Designing a minibinder against a YhcH/YjgK/YiaL family protein

The site on this YhcH/YjgK/YiaL family protein posed a mixed chemical problem. Aromatic and aliphatic side chains on its strands lay among aspartates, glutamates and lysines, so a binder had to cover nonpolar surface while accommodating the charges beside it. All structures and changes in binding described here were computed, and none was measured.

Target sequence: MIIDKIENYSLYANLTERLAKGFEFIKNTDLFQIEPGTYEIDNKAVFAIVQDYDTKEIKDCILEGHTKYIDIQYVIEGTELMGVTTKKDQKVLTSDLDKDYTFYEGETAYLRLETGMFTVFFPDDLHRPCVQAGESSRVKKVVVKVQI

Starting binder, 93 residues: MSEEVRRLMERNMRAAARLINALRDLDLSAAATAFARLIRFAEELKGHPELLEGMVEELEEYVEEVERTGEATDRAVRRFVDRLEERYVKPAQ

A model of the two together, with the target as the first chain:
């Protein structure tokens, strides 16, 4: 798992060519003006999902993981708590291989993610997104999916 | 916990999973929220088996409709889940 501010992206961008394409999209796109939706970067190998949502209480958030894609999650505007844990022996609740998600039961530690911060989640980096930091608030986020 | 309640909890989890899997383009954040809420609702209704059964039956009927049509928006799913909360969960406390 990586957590950092966008100014430090160059420390990580060259881990793979596809990760570099993902960070390039984040750096070169006017993300404040972009509409929510899905954007191709390199066909299905690298694509972006722009999201706009209200954070919620932890009881309405689920622990998830992905096996086919790495996540670069960048907070365009707002604040959320992100639950995190390493995949180990958590109970699987449901899975959909075509949509590339698995939902888990498990405890997490929490990270505070704010405007200009990013995370990189590899397949063993389970995460619980959308948790409110105090009260519910609006978040604009981009999730870049980077095929392994 | 009674065997009846345990079976209703299992039916609820399967129906929640069927709902989010039936929607091809459901945003993952919306799917995760709906799933988490439906699991929480059943947990909160453990002490109210008649309300739990009513909620599970209504959820299963909605899922069958979604599977048949393949059509529901993130907003429609959220509104449906909100209705389940109002009808079954809030009356239980």
């Amino acid at each position: 798992m990586i957590i950092d501010k966008i100014e430090n992206y160059s420390l990580y961008a060259n881990l793979t060519e596809r990760l570099a394409k993902g960070f390039e999209f984040i750096k070169n796109t006017d993300l404040f003006q972009i509409e929510p939706g899905t954007y191709e970067i390199d066909n299905k190998a690298v694509f972006a999902i722009v999201q706009d949502y209200d954070t919620k209480e932890i009881k309405d958030c689920i622990l998830e993981g992905h096996t086919k894609y790495i996540d670069i999650q960048y907070v365009i505007e707002g604040t959320e708590l992100m639950g995190v844990t390493t995949k180990k022996d958590q109970k699987v609740l449901t899975s959909d291989l075509d949509k590339d998600y698995t939902f888990y039961e498990g405890e997490t530690a929490y990270l505070r993610l704010e405007t200009g911060m990013f995370t990189v989640f590899f397949p063993d980096d389970l995460h619980r997104p959308c948790v409110q930091a105090g009260e519910s608030s609006r978040v604009k986020k981009v999730v870049v999916k980077v095929q392994i | 916990m009674s065997e009846e309640v345990r079976r209703l909890m299992e039916r609820n989890m399967r129906a929640a999973a069927r709902l989010i899997n039936a929607l091809r383009d459901l945003d993952l954040s919306a799917a995760a929220t709906a799933f988490a809420r439906l699991i929480r609702f059943a947990e909160e209704l453990k002490g109210h088996p008649e309300l739990l059964e009513g909620m599970v039956e209504e959820l299963e009927e909605y899922v069958e409709e979604v599977e048949r049509t393949g059509e529901a928006t993130d907003r429609a799913v959220r509104r449906f889940v909100d209705r389940l909360e109002e009808r079954y969960v809030k009356p239980a406390q």

In the starting model, binder helix 1 lay against target L93, T94, D96, K99, Y101 and F103. Helix 2 shared the nonpolar part of that surface and reached the target loop from K56 to I62. Every mutation below was made in the binder, and the starting design was the first running best.

1. When A36K was introduced, predicted binding declined. A36, on helix 2, had rested against target D60 and C61, and with lysine the binder could not be placed reliably. The space was probably too tight for a long side chain, despite the nearby acid. Alanine stayed.

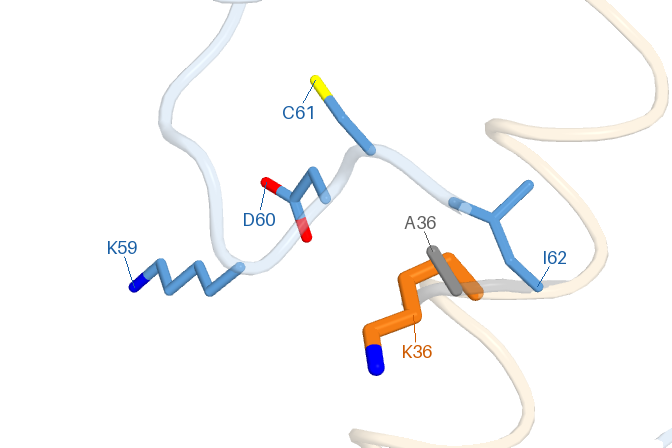
A36K beside target K59, D60, C61 and I62, with the old side chain gray, the new one orange and target residues blue. Throughout, dashed lines are the polar contacts of just the one model drawn; the text goes by what most predictions agree on, which may be fewer bonds.

2. Predicted binding with R78D improved greatly. Neither residue at this helix 4 position held a steady contact with the target, and binder T33 lost its hydrogen bond to target K56, so the contacts did not explain the gain. A longer-range effect of reversing the charge was one possibility. R78D was carried forward.

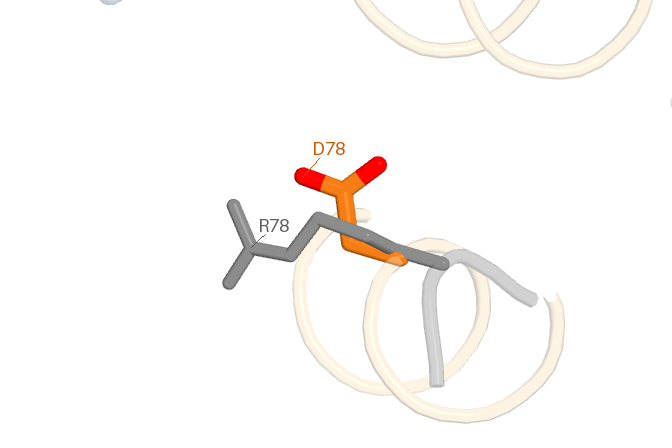
R78D, with no target residue near enough to draw.

3. The next mutation was R40A, and the computed outcome was a steep decline. On helix 2, R40 had formed a salt bridge with target D60 while lying against the like-charged target K59. The alanine variant had no dependable binding mode, suggesting that the bridge and packing outweighed the repulsion. Arginine was retained.

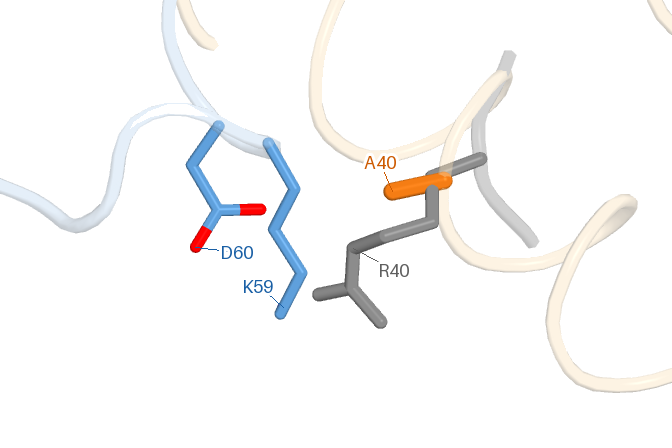
R40A with target K59 and D60.

4. The predicted affinity conferred by R24M exceeded that of the running best. R24, on helix 1, had only grazed target K99, whereas methionine settled against both K99 and Y101. A flexible, neutral side chain plausibly suited the ring and the lysine's hydrocarbon stem better than another positive charge. R24M was kept.

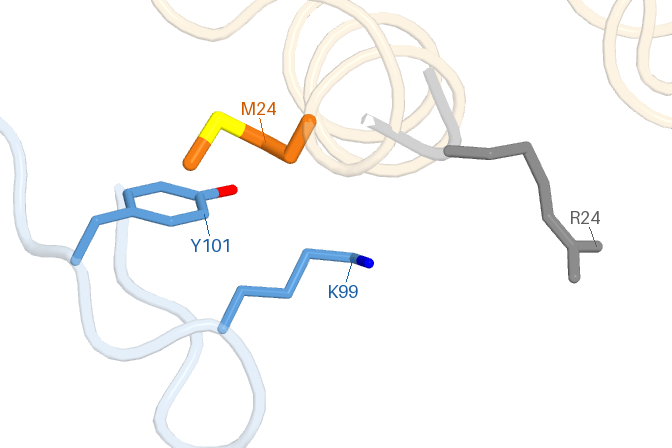
R24M with target K99 and Y101, the old binder laid onto the new pose.

5. When I39Y was introduced into the running best, modelled binding improved. Isoleucine at this helix 2 position had made no lasting target contact. Tyrosine reached target L93 and hydrogen-bonded to target E105, apparently because its longer ring and hydroxyl matched adjoining nonpolar and polar groups. I39Y was carried forward.

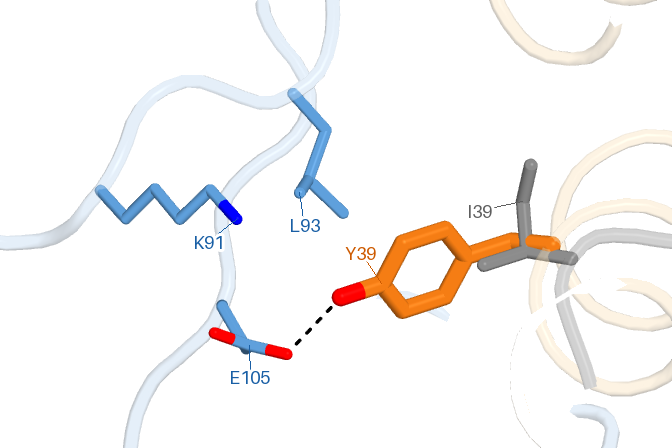
I39Y with target K91, L93 and E105.

6. Predicted binding with A32T held about level. Both residues touched target F103 from helix 2. Contacts elsewhere were traded: binder D27 gained a hydrogen bond to target T38, for example, while binder M13 and F35 lost touch with target L93. The extra bulk seemed tolerated without benefit, and alanine stayed.

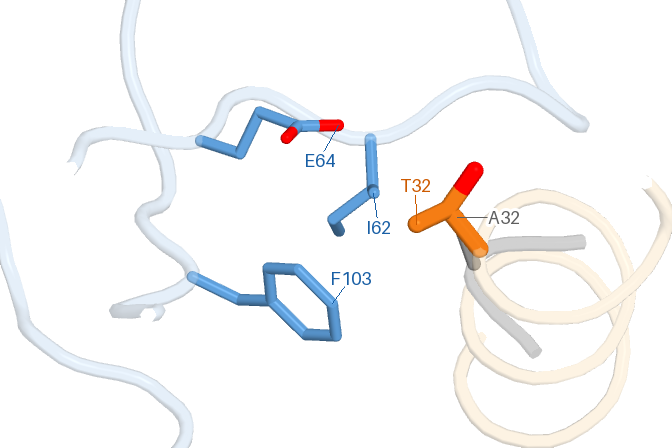
A32T with target I62, E64 and F103.

7. The binder received F35V, and the predicted outcome was a large decline. From helix 2, F35 had spanned target I62, L93, T94 and F103, while valine reached only F103. Hydrophobicity alone appeared insufficient, since the patch also called for the ring's size. Phenylalanine was retained.

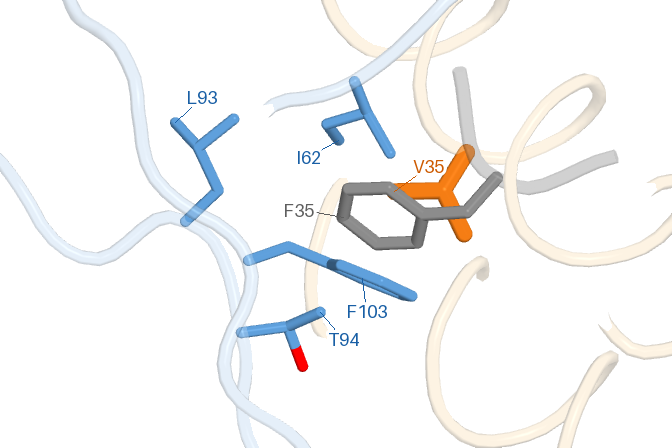
F35V with target I62, L93, T94 and F103.

8. The computed affinity with A36R trailed that of the running best. Arginine kept alanine's contacts with target D60, C61 and I62, adding a hydrogen bond to the target K59 backbone and a salt bridge with target E105. Other polar contacts appeared too, but binder Y39 lost its hydrogen bond to E105, and binder M13 and M24 lost packing. As with lysine, fitting a long cation here probably cost more than it returned. A36 stayed.

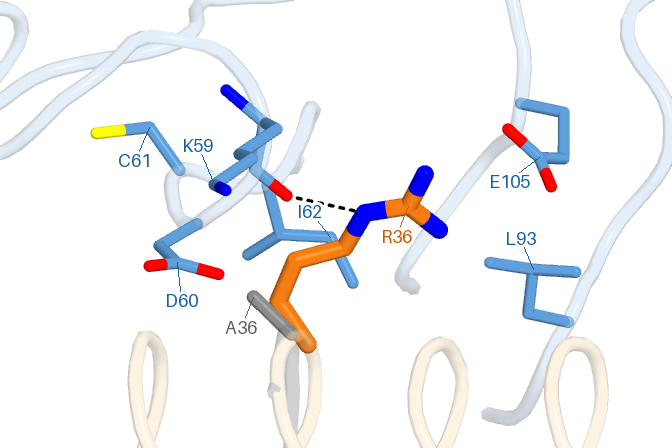
A36R with target K59, D60, C61, I62, L93 and E105.

9. When I20V and N21S were introduced together on helix 1, predicted binding improved. Valine still lay against target Y101 and F103, and serine preserved the hydrogen bonds to target D96 and Y101. Binder A17 gained a backbone hydrogen bond to Y101, and binder D25 and D27 gained contacts with target K99 and T38, respectively. Smaller side chains may have let the helix sit closer, though neither mutation was tested alone. Both were carried forward.

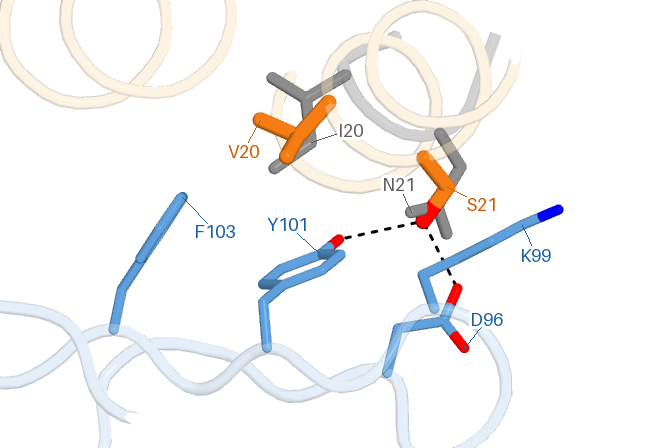
I20V and N21S with target D96, K99, Y101 and F103.

10. Modelled binding with S21D worsened sharply. Serine had hydrogen-bonded to target D96 and Y101, and the aspartate variant yielded no trustworthy complex. A carboxylate cannot donate a hydrogen bond and would probably repel D96. Serine remained in the running best.

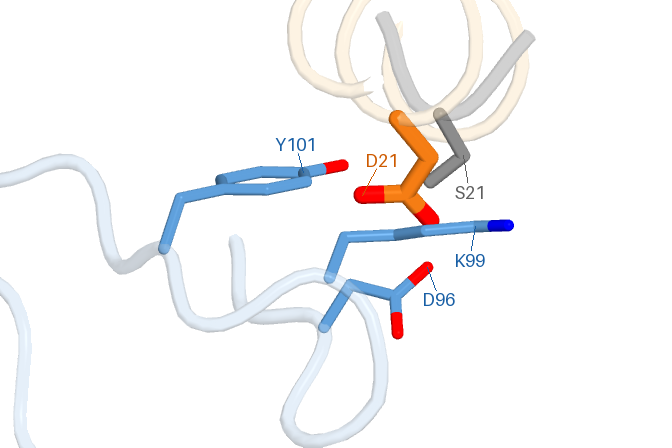
S21D with target D96, K99 and Y101, the variant laid onto the earlier design's pose.

11. The mutation D74S was made on helix 4, and the predicted outcome was a decline. Neither residue touched the target consistently. Elsewhere, binder D27 and S29 lost contacts with target T38 and Q51, respectively, while binder L28 gained one with target I49. No direct contact accounted for the result, and aspartate was retained.

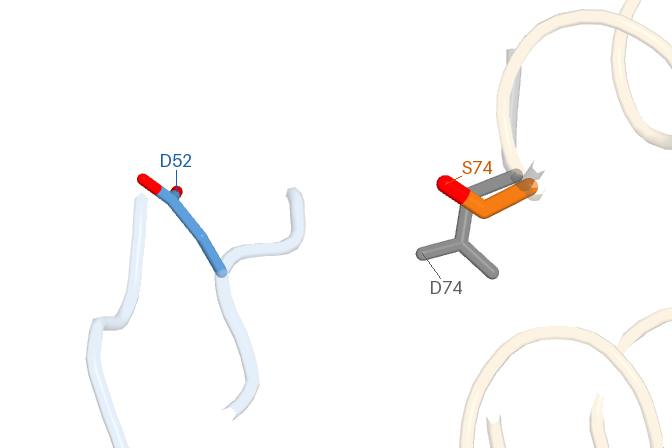
D74S with target D52.

12. The expected affinity with S29A roughly equalled that of the running best. On helix 2, alanine kept serine's contact with target Q51 and added one with target Y53. The hydroxyl seemed dispensable, but the mutation brought no clear advantage and the running best was unchanged.

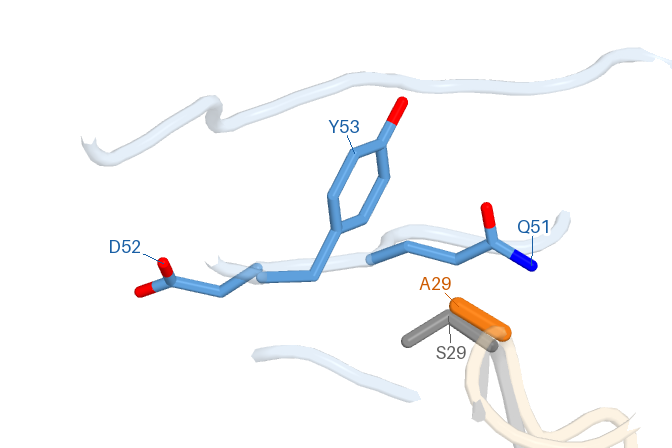
S29A with target Q51, D52 and Y53.

13. When A17V, S21N, D27G and S29A were introduced together, predicted binding improved. V17 stayed against target T94 but lost the backbone hydrogen bond to target Y101, and N21 kept serine's partners. In the binder's loop, G27 exchanged aspartate's contacts with target T38 and I49 for a backbone hydrogen bond to target Q51, while A29 on helix 2 met target Y53 instead of Q51. Binder M24 also reached target F103, and binder R37 formed a salt bridge with target D60. Glycine's flexibility may have helped, but no single mutation could be credited. All four were kept.

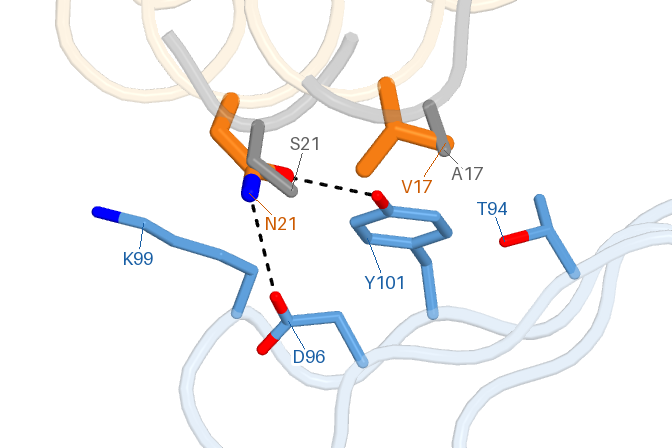
S21N and A17V with target T94, D96, K99 and Y101.

14. Computed binding with V20Y, D25W, Y39W and R75N worsened. Y20 retained contact with target Y101 and F103, and W39 lay against target L93 and E105. However, W25 on helix 1 gave up a salt bridge with target K99, and N75 on helix 4 gave up those with target D52 and D54. Binder N21 also lost its hydrogen bond to target D96. Lost polar pairing was a likely cause, although the mutations' effects could not be separated. None was kept.

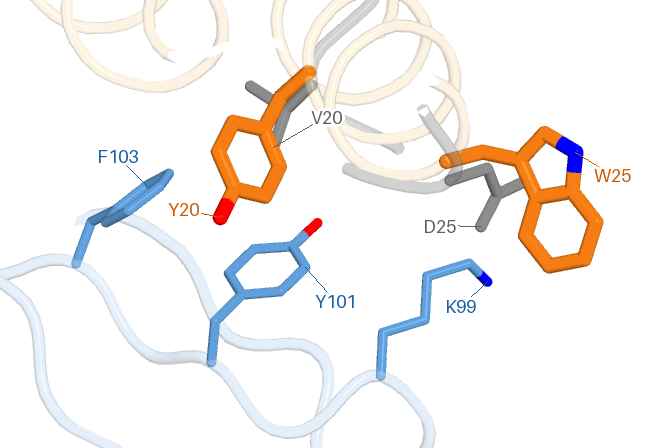
V20Y and D25W with target K99, Y101 and F103.

15. The binder received D74E, and the predicted outcome was essentially no change. D74 by now touched target Y53, as did glutamate, while binder M24 lost contact with target F103. Together with the earlier serine variant, this suggested that negative charge mattered more here than exact length. Aspartate stayed.

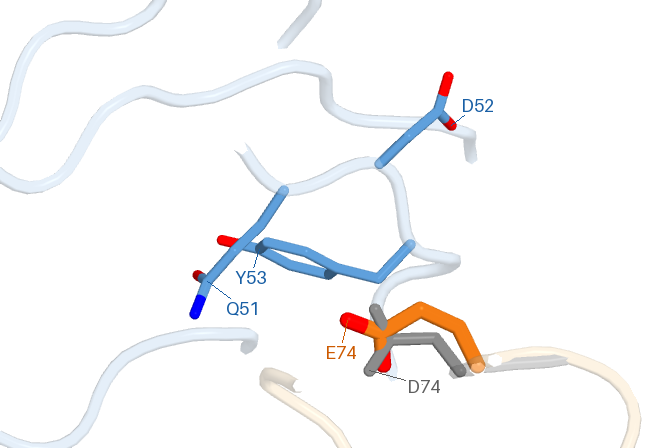
D74E with target Q51, D52 and Y53.

16. The modelled affinity with D25V fell far below that of the running best. The salt bridge to target K99 disappeared, and valine found no stable partner. The binder shifted on the target, and its M24 parted from target F103. The charge pair had probably helped to anchor the end of helix 1, and D25 was retained.

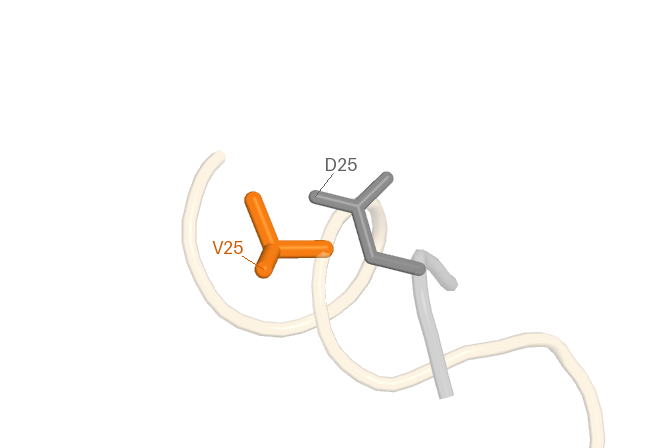
D25V, the old binder laid onto the new pose, with no target residue near enough to draw.

17. When D25L and F35I were introduced together, predicted binding declined steeply. D25 had paired with target K99, and F35 had covered target I62, L93, T94 and F103. Without them, no reliable arrangement of the complex emerged. Either mutation could have been responsible, since valine had been costly at each position. Neither was adopted.

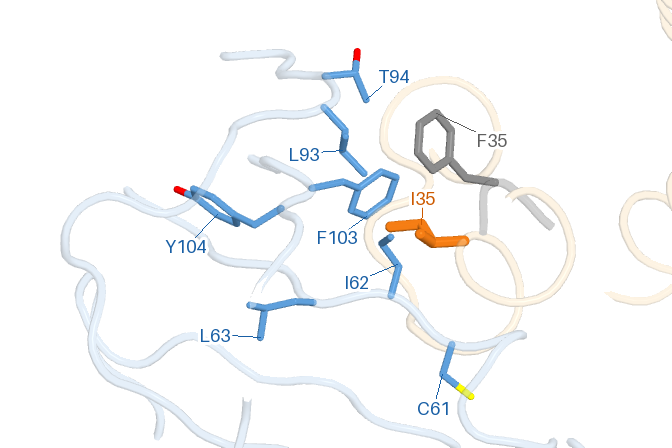
F35I with target residues including I62, L93, T94 and F103, the variant laid onto the earlier design's pose.

The best design overall came from trial 13 and was predicted to bind far better than the start, with a confidently modelled interface. It carried A17V, I20V, R24M, D27G, S29A, I39Y and R78D, with position 21 back at asparagine.

Final binder: MSEEVRRLMERNMRAAVRLVNALMDLGLAAAATAFARLYRFAEELKGHPELLEGMVEELEEYVEEVERTGEATDRAVDRFVDRLEERYVKPAQ

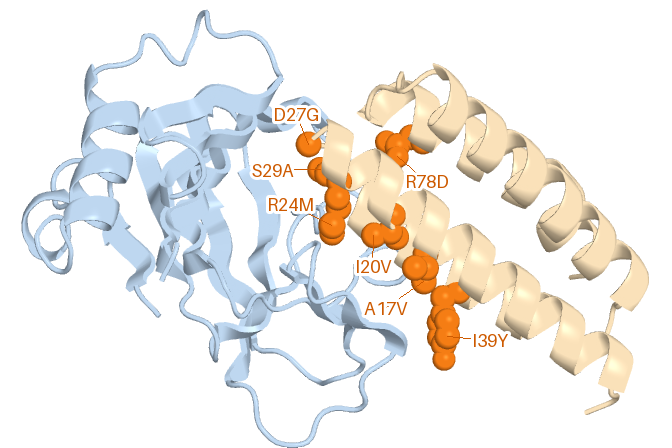
The final complex, with the target pale blue, the binder pale orange and side chains that differ from the start as orange spheres.

Against this target, the predictions favored a nonpolar center with carefully sized side chains. Binder F35 supplied a ring across target I62, L93, T94 and F103, and binder Y39 extended the cover at L93. Binder V20 and M24 offered moderate hydrophobic bulk to target Y101 and F103. Binder position 36 did best as a small alanine, and position 21 as a neutral hydrogen-bonding residue, asparagine or serine, facing target D96 and Y101.

Around that center, the predictions favored complementary charges, most clearly binder D25 against target K99 and binder R40 against target D60. The final model also paired binder R37 with target D60, binder R75 with target D52 and D54, and binder D78 with target K56, and an acid was preferred at binder position 74. The binder changes they disfavored were a long cation at 36, arginine at 24 or 78, an acid at 21, a branched aliphatic residue at 35, and loss of the charge at 25 or 40.